Designing a minibinder against bacterial DNA topoisomerase IV

The target is bacterial DNA topoisomerase IV.

Target sequence: MKKNKPYFNRLKIKILPLIIYFCSMKIKYFYLLITAVCFSSCYNPERKCADFKTGEFTFDYEINGEEKTGRFTRDKEFSVEYYENKIDSSSVRWINDCEFVLKSLNDQSSIHFKILETTKESYTFEYSNAVRDPKKELIVKRGTATRVK

Starting binder sequence: QPPSDTFLGLYLLFRLLRKINREAEEAGEGDLSDDEKQAKAQEKAFEMLGQYSNDQLEEYINQ

Structure prediction before any mutation:
């Protein structure tokens, strides 16, 4: 089996200060590795929110120690949640690619959703009151929606 | 019990809103427009989401 060892430049930097360009290339790989490690904890990968504008999804939550699964569909105009043989419908308005407002068709209540992270088959979100008093503390909750196949 | 981190779901959230709004109407908030009533009920619901667990909220909804 062939063993690949990453090569860090072991050349004496004092001898060739103008070799900084080659040391810079090896140091560049080192900086790229360190930058990737340092930024992994603070870096948010690009969200592919448009992939989730429509579809059928589930989300999990917990009541009385029991894990429950909710289901909803979303198209260009409406979101429909299915709960224990009940249906609740909302209109959908996208503010940008990753944020949307659901407005209840029954009582005009509005919930603001923000997609935080995406995978191929899921997104995490937070939701908050779309009609907000700026003098009051913002309350947010989070969830994960998973695409149904 | 601390507040739950997970989304309650829209169905239960709208049930909570309706209950809060009904209780406010029974308390005689007659001068408010429909939009003001909905905004107040929604604000209270989110305050409760910040204070109570999903267990406590479902129990309240079903009373």
């Amino acid at each position: 089996m062939k063993k690949n060892k990453p090569y860090f430049n072991r050349l004496k930097i004092k001898i060739l200060p103008l070799i900084i360009y080659f040391c810079s290339m090896k140091i560049k790989y080192f900086y790229l590795l360190i930058t990737a490690v340092c930024f992994s904890s603070c870096y948010n990968p690009e969200r592919k929110c448009a992939d989730f504008k429509t579809g059928e999804f589930t989300f999990d939550y917990e009541i009385n120690g029991e894990e429950k699964t909710g289901r909803f569909t979303r198209d260009k105009e409406f979101s429909v949640e299915y709960y224990e043989n009940k249906i609740d419908s909302s209109s959908v308005r996208w503010i940008n690619d990753c944020e949307f407002v659901l407005k209840s068709l029954n009582d005009q209540s509005s919930i603001h959703f923000k997609i935080l992270e995406t995978t191929k088959e899921s997104y995490t979100f937070e939701y908050s009151n779309a009609v907000r008093d700026p003098k009051k503390e913002l309350i947010v909750k989070r969830g994960t929606a998973t695409r149904v196949k | 019990q601390p507040p739950s981190d997970t989304f309650l779901g829209l169905y239960l959230l709208f049930r909570l809103l309706r209950k809060i709004n009904r209780e406010a109407e029974e308390a005689g908030e007659g001068d408010l427009s429909d939009d003001e009533k909905q905004a107040k009920a929604q604000e209270k619901a989110f305050e409760m989401l910040g204070q109570y667990s999903n267990d406590q909220l479902e129990e309240y909804i079903n009373q």

None of these binders has been made or tested, so all structures and binding effects are computed predictions.

1. Q: In the starting binder, loop residue Gly9 only grazes target Phe59, and Asn21 in helix 1 has no steady target contact. Does G9P+N21R show enhanced predicted affinity over the start? A: Yes, greatly enhanced, and this design becomes the running best. Pro9 packs against target Phe59, Tyr61 and Tyr83, while Arg21 just brushes target Gln108. Proline plausibly stiffens the loop and offers these aromatics a nonpolar surface, though neither mutation can be credited separately.

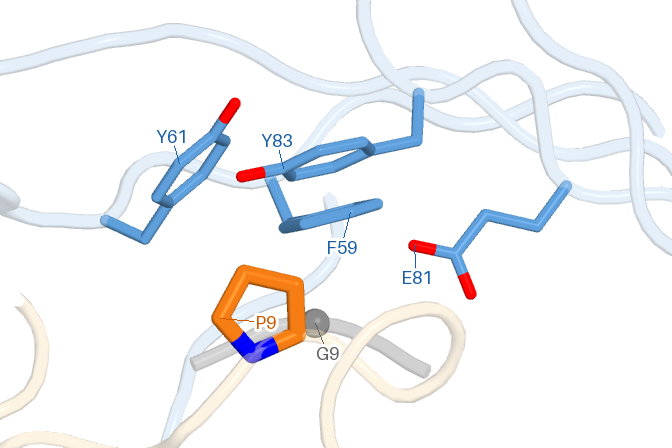
G9P is shown with the old residue in gray, the new one in orange, and target Phe59, Tyr61, Glu81 and Tyr83 in blue. Each close-up shows one of several predicted models, with close polar atoms joined by dashes; the discussion ignores those that don't recur across predictions.

2. Q: Binder Pro9 now rests on target Phe59, Tyr61 and Tyr83. Does P9V undermine the running best's predicted binding? A: Yes, severely, so Pro9 stays. The variant cannot be placed reliably on the target, leaving no contacts to interpret. Valine branches close to the backbone and may fit this loop poorly.

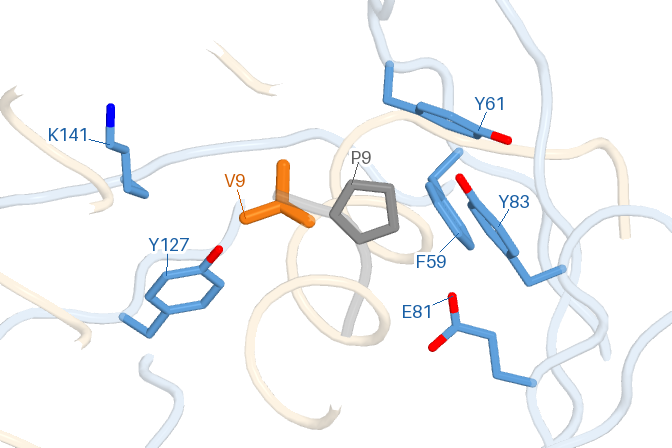
P9V is overlaid on the earlier design's pose, near target Phe59, Tyr61 and Tyr83.

3. Q: Binder Leu17, in helix 1, lies against target Ser109. Does L17I retain less predicted affinity than the running best? A: No, it holds more, and L17I is carried forward. Ile17 touches the same serine, but binder Phe7 and Leu10 gain backbone hydrogen bonds with target Arg142 and Glu81, respectively, while some packing is lost elsewhere. The benefit may come from a subtle reseating of the binder.

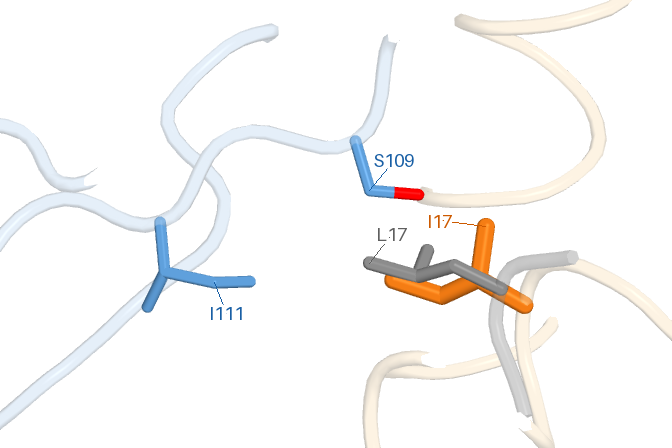
L17I is shown beside target Ser109 and Ile111.

4. Q: Binder Tyr11, in helix 1, contacts target Tyr83, Lys86 and Asp88, and its backbone bonds to Glu81. Binder Phe46, in helix 2, covers target Ile111, Tyr127, Ser128 and Asn129. Is Y11M+F46M predicted to be a better, worse or equivalent binder? A: A far worse one, and the running best stands. The pose shifts: Met11 keeps the backbone bond but lies against target Asp88, Leu102, Ser104, Ser109 and Ile111, and Met46 leaves its patch for a backbone hydrogen bond to target Asn64. Flexible methionines may locate the binder less well than flat rings, but either mutation could be responsible.

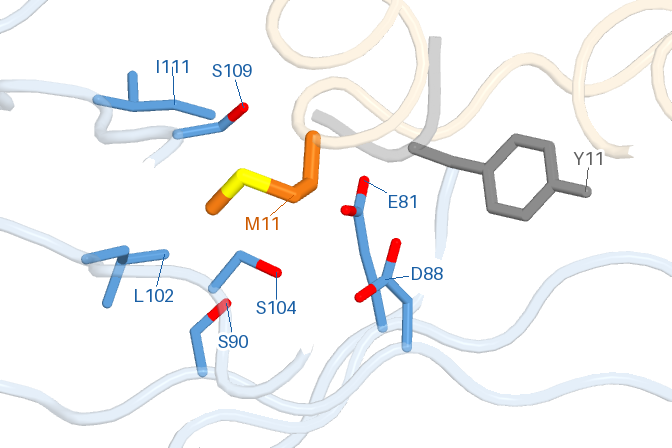
Y11M is shown with target Glu81, Asp88, Leu102, Ser104, Ser109 and Ile111.

5. Q: Binder Arg15, in helix 1, makes no lasting contact with the target. Compared with the running best, does R15K improve predicted binding? A: No, binding is on a par, and Arg15 stays. Lysine also finds no steady partner and keeps the positive charge, which probably explains the tie.

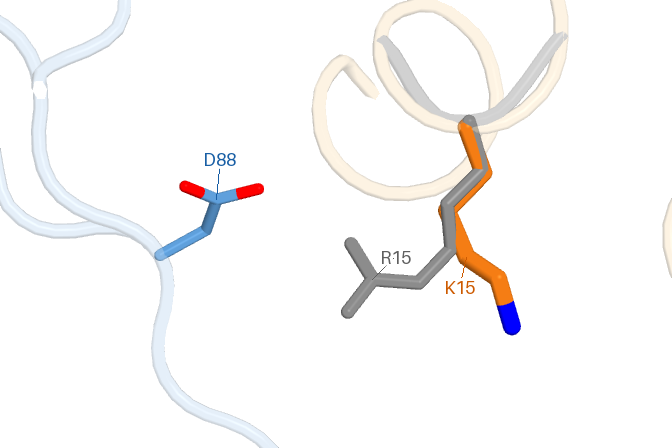
R15K is shown with target Asp88.

6. Q: Binder Gly50, in helix 2, lightly touches target Ile139. Does G50A show enhanced predicted affinity over the running best? A: No, it is comparable and is not kept. Alanine packs against that isoleucine, but binder Ile17 loses target Ser109, and binder Glu47 loses its salt bridge to target Lys136. The gain and losses may cancel.

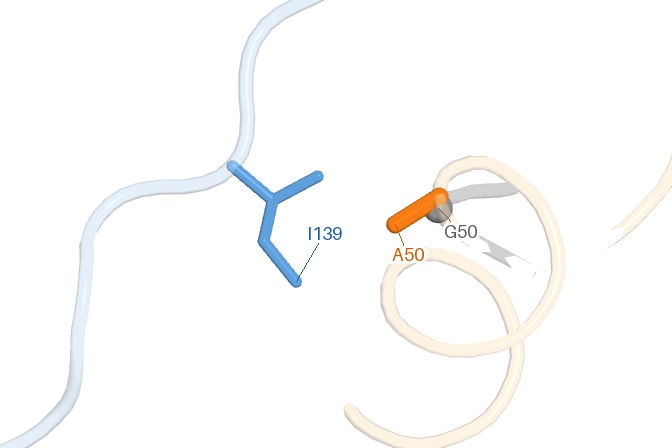
G50A is shown beside target Ile139.

7. Q: Binder Leu10, at the start of helix 1, sits against target Ile111, Phe113 and Tyr127, with a backbone hydrogen bond to Glu81. Does L10P undermine the running best's modelled binding? A: No, it keeps pace, though Leu10 stays. Pro10 packs only against target Glu81. Proline is often tolerated in a helix's first turn, but the contacts do not explain why the lost packing costs so little.

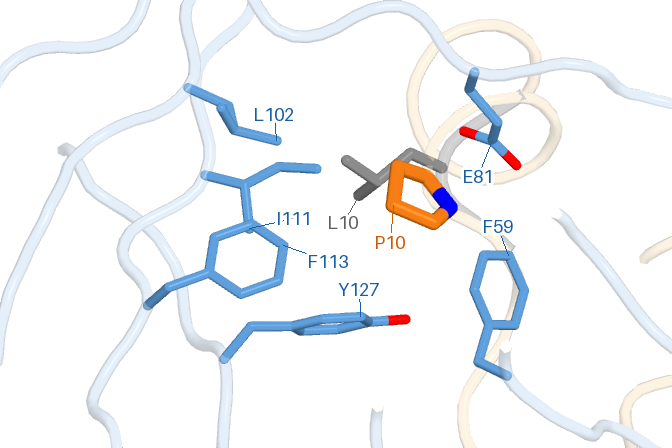
L10P is shown with target Glu81, Ile111, Phe113 and Tyr127.

8. Q: Binder Pro9 still meets target Phe59, Tyr61 and Tyr83. Does P9S retain less predicted affinity than the running best? A: No, it retains about the same, and Pro9 remains. Serine keeps contact with target Phe59 and Tyr83 but gives up Tyr61. Alongside the valine result, this suggests that a compact shape suited to the loop matters more than hydrophobicity.

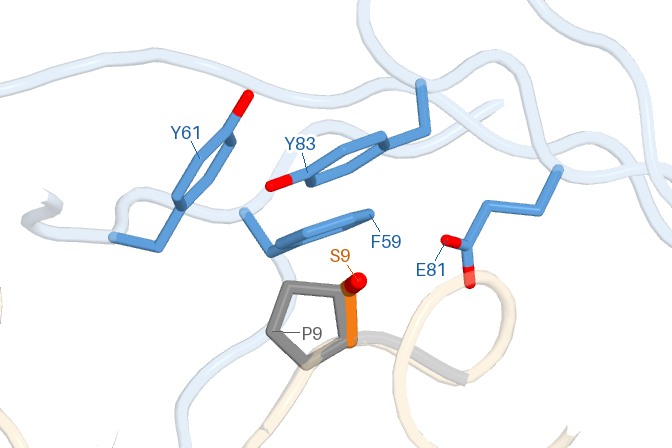
P9S is shown with target Phe59, Tyr61, Glu81 and Tyr83.

9. Q: In binder helix 1, Leu10 contacts target Glu81, Ile111, Phe113 and Tyr127, and Arg18 forms a salt bridge with target Asp107. Is L10I+R18T predicted to bind better, worse or equivalently? A: Equivalently, and neither mutation is kept. Ile10 still reaches target Phe113 and Tyr127, and Thr18 hydrogen-bonds to target Asp107. Each replacement seems to preserve enough of the old role.

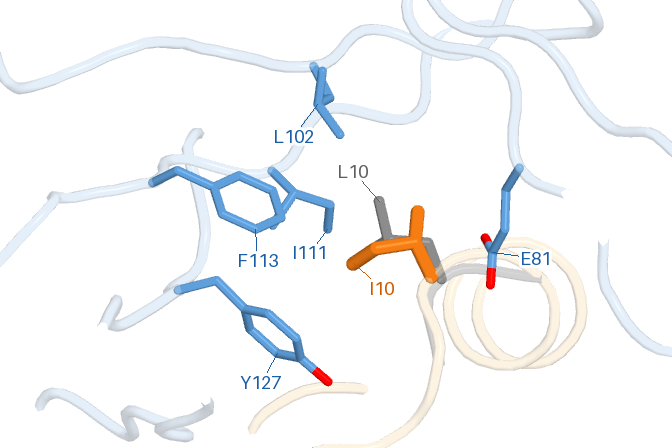
L10I is shown among target Glu81, Leu102, Ile111, Phe113 and Tyr127.

10. Q: Binder loop residue Phe7 lies against target Phe59, Phe125, Tyr127, Lys141, Arg142 and Gly143, and shares a backbone hydrogen bond with Arg142. Compared with the running best, does F7P improve predicted binding? A: Yes, binding improves, and F7P is carried forward. Pro7 keeps the packing with target Phe59, Phe125, Arg142 and Gly143 but not the hydrogen bond. Binder Thr6 gains contact with target Tyr61 and a hydrogen bond to the Glu62 backbone, while binder Glu43 bonds to target Asn129. A stiffer loop may position its neighbors well enough to outweigh the lost contacts.

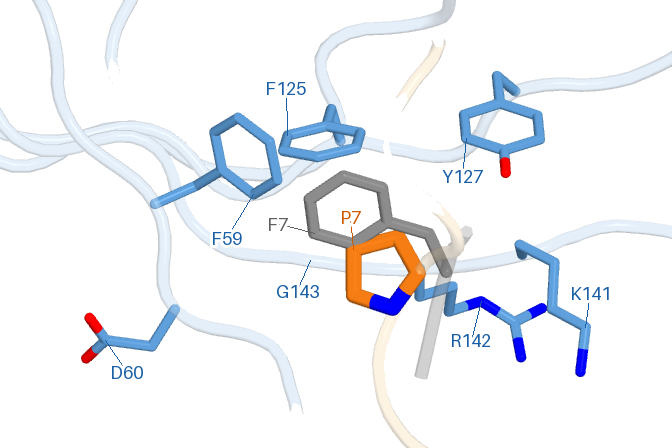
F7P is shown with target Phe59, Phe125, Tyr127, Lys141, Arg142 and Gly143.

11. Q: Binder Ala39, in helix 2, skims target Val131. Binder Asp55, in helix 3, rests on target Asn64 and hydrogen-bonds to its backbone. Does A39S+D55N show enhanced predicted affinity? A: No, it is comparable, and the running best is unchanged. Ser39 remains a marginal contact, and Asn55 keeps the packing without the hydrogen bond, suggesting that this bond is dispensable.

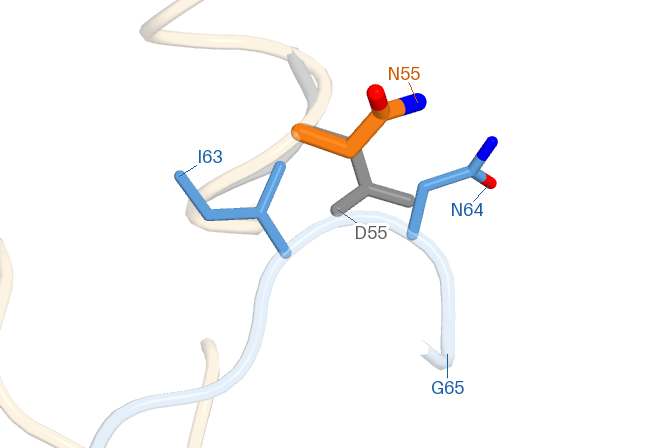
D55N is shown beside target Ile63, Asn64 and Gly65.

12. Q: Binder Leu10 nestles against target Ile111, Phe113 and Tyr127. Does L10V undermine the running best's predicted binding? A: No, it keeps pace, but is not adopted. The shorter valine keeps target Ile111 and Phe113 and loses Tyr127, while binder Ile17 regains target Ser109. Partial coverage of this nonpolar patch appears sufficient.

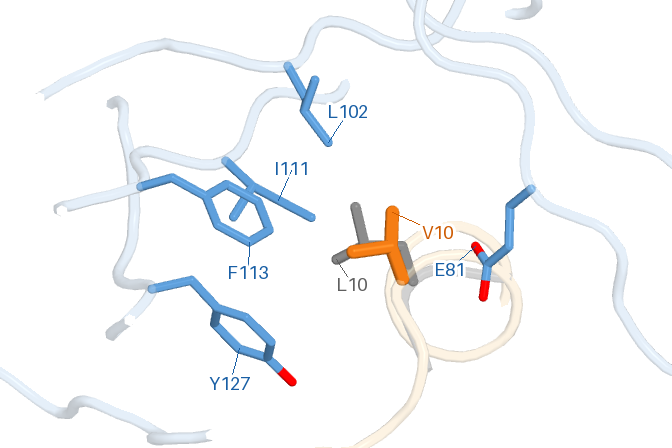
L10V is shown with target Ile111, Phe113 and Tyr127.

13. Q: In the running best, binder Arg15 now forms a salt bridge with target Asp88, and binder Asp55 packs and bonds with target Asn64. Does R15K+D55Y retain less predicted affinity? A: No, it retains about the same, and neither mutation is kept. Lys15 has no steady partner, while Tyr55 lies across target Ile63 and Asn64 without the hydrogen bond. The ring may offset the lost polar contacts, or those contacts may contribute little.

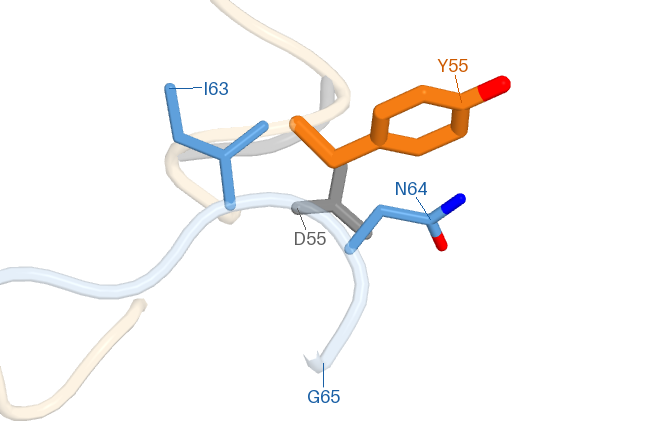
D55Y is shown with target Ile63, Asn64 and Gly65.

14. Q: The backbone of binder loop residue Leu8 hydrogen-bonds to target Tyr127, and binder Phe46 covers target Ile111, Tyr127, Ser128 and Asn129. Is L8D+F46I predicted to be a better, worse or equivalent binder? A: A much worse one, so the running best stands. No dependable bound arrangement emerges. A charge near the target's aromatics could be costly to bury, and isoleucine's branching could fit poorly at position 46, but the two effects cannot be separated.

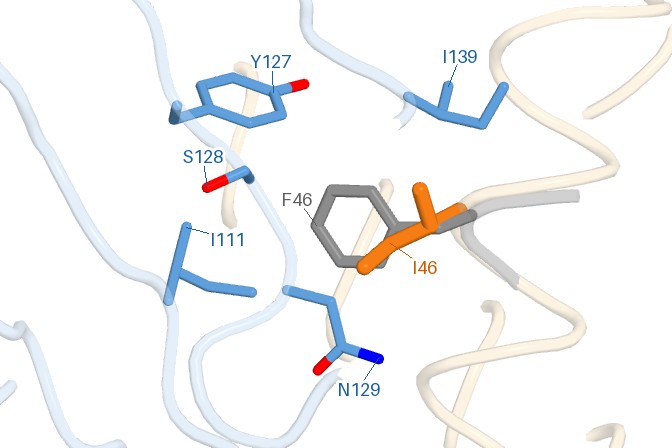
F46I is overlaid on the earlier design's pose, near target Ile111, Tyr127, Ser128 and Asn129.

15. Q: Binder Phe14, in helix 1, leans on target Ser104, Ser109 and Ile111. Compared with the running best, does F14E improve predicted binding? A: No, binding is on a par, and Phe14 stays. Glu14 hydrogen-bonds to target Ser104 and still touches Ser109, but approaches the target's negative Asp88 and Asp107. The serines seem to accept a polar partner, with repulsion perhaps cancelling any gain.

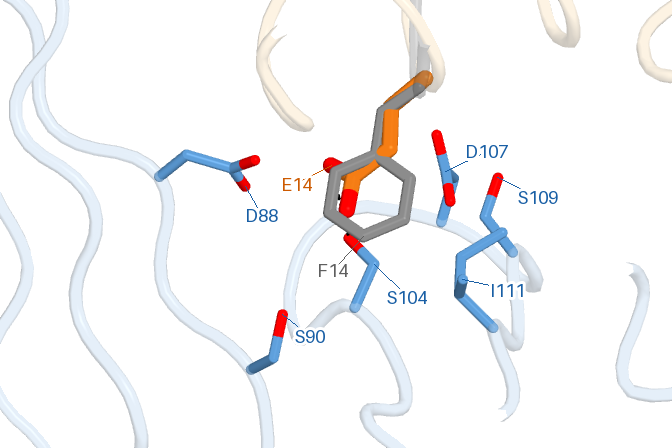
F14E is shown with target Asp88, Ser104, Asp107, Ser109 and Ile111.

16. Q: Binder Asp55 touches target Asn64 and hydrogen-bonds to its backbone. Does D55T show enhanced predicted affinity over the running best? A: No, it is comparable, and Asp55 remains. Threonine preserves both interactions, so the negative charge appears unnecessary.

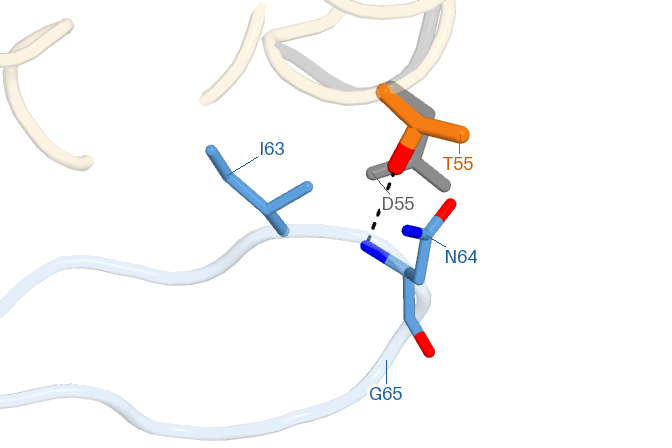
D55T is shown next to target Ile63, Asn64 and Gly65.

17. Q: Binder Asp34, in helix 2, hardly reaches target Gln108. Does D34L undermine the running best's modelled binding? A: No, it keeps pace, but is not carried forward. Leucine makes no steady target contact, so this position is probably too peripheral for added hydrophobicity to help.

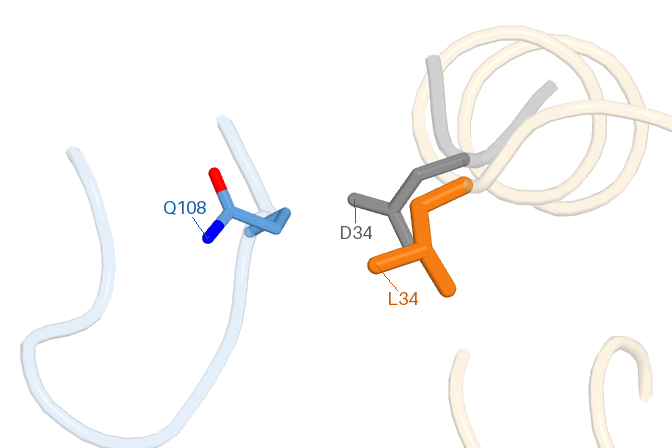
D34L is shown with target Gln108.

18. Q: Binder Phe46 spans target Ile111, Tyr127, Ser128 and Asn129. Binder Glu58, in helix 3, touches target Ile63 and hydrogen-bonds to Asn64. Does F46L+E58A retain less predicted affinity than the running best? A: No, it retains about the same, and neither mutation is adopted. Leu46 keeps target Ser128 and Asn129, while Ala58 has no lasting contact. A ring at position 46 therefore seems optional, and leucine may mimic its shape adequately because both side chains branch at the same carbon.

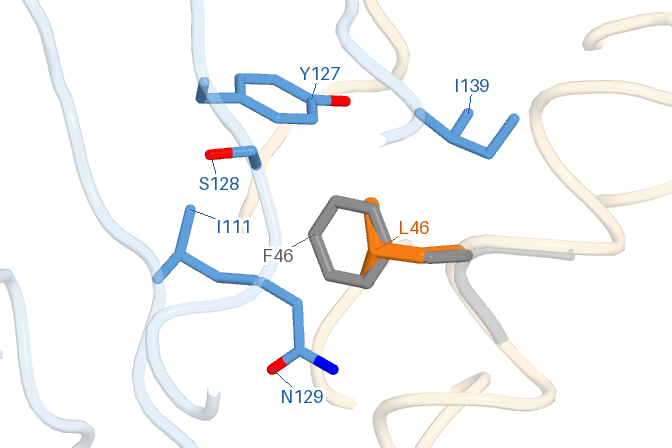
F46L is shown with target Ile111, Tyr127, Ser128, Asn129 and Ile139.

19. Q: Binder Leu10 contacts target Ile111, Phe113 and Tyr127. Is L10F predicted to bind better than, worse than or as well as the running best? A: About as well, and Leu10 stays. Phe10 reaches target Phe59, Phe72, Glu81, Phe113, Phe125 and Tyr127, and its backbone bonds to Glu81. Meanwhile, binder Arg15 loses its salt bridge to target Asp88, and binder Glu43 loses hydrogen bonds to target Asn129 and Asp133. These losses may offset the wider packing.

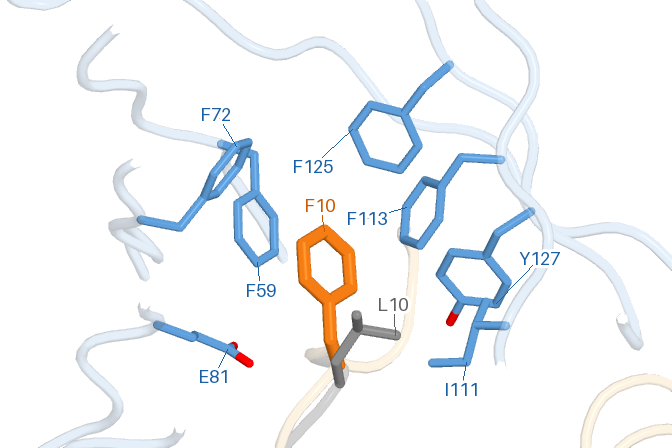
L10F is shown among target Phe59, Phe72, Glu81, Phe113, Phe125 and Tyr127.

The best design overall is design 10, which carries F7P+G9P+L17I+N21R. It is predicted to bind far better than the start, and its interface is modelled with confidence.

Final binder sequence: QPPSDTPLPLYLLFRLIRKIRREAEEAGEGDLSDDEKQAKAQEKAFEMLGQYSNDQLEEYINQ

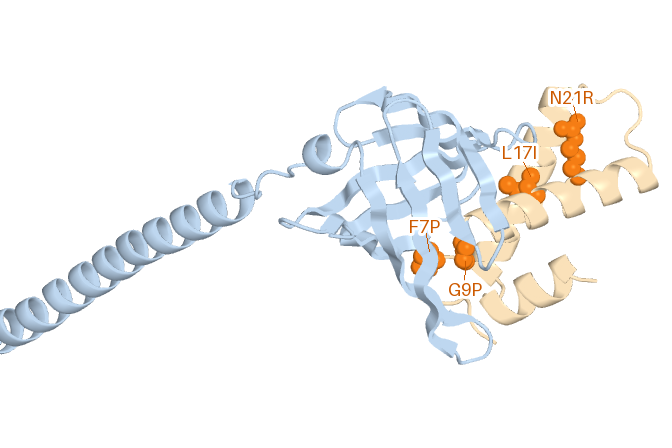
The whole final complex shows the target in pale blue and the binder in pale orange, with side chains that differ from the start as orange spheres.

The predictions favor a compact, probably rigid binder loop against the target's aromatic strand residues Phe59, Tyr61, Tyr83 and Phe125. Proline is preferred over phenylalanine at binder position 7, and either proline or serine suits position 9. Hydrogen bonds from binder Thr6 to the target Glu62 backbone, and from the binder Leu8 backbone to target Tyr127, accompany this packing.

In the helices, binder positions 10, 13 and 46 cover the nonpolar surface around target Ile111 and Tyr127, while binder Tyr11 lies against target Tyr83, Lys86 and Asp88. The predictions favor isoleucine over leucine at binder position 17 and support phenylalanine or leucine at 46. Position 10 is forgiving, accepting leucine, isoleucine, valine, proline or phenylalanine. Binder positions 14, 15, 18, 34, 39, 50, 55 and 58 tolerate the replacements tried without a clear gain, and the separate contribution of Arg21 is unknown.

The predictions argue against valine at binder position 9 and against the pairs Y11M+F46M and L8D+F46I, so keeping Leu8, Tyr11 and Phe46 is the cautious choice. Extra bulk is no assurance of better predicted binding: this target appears to favor a well-shaped loop supported by nonpolar packing from the helices.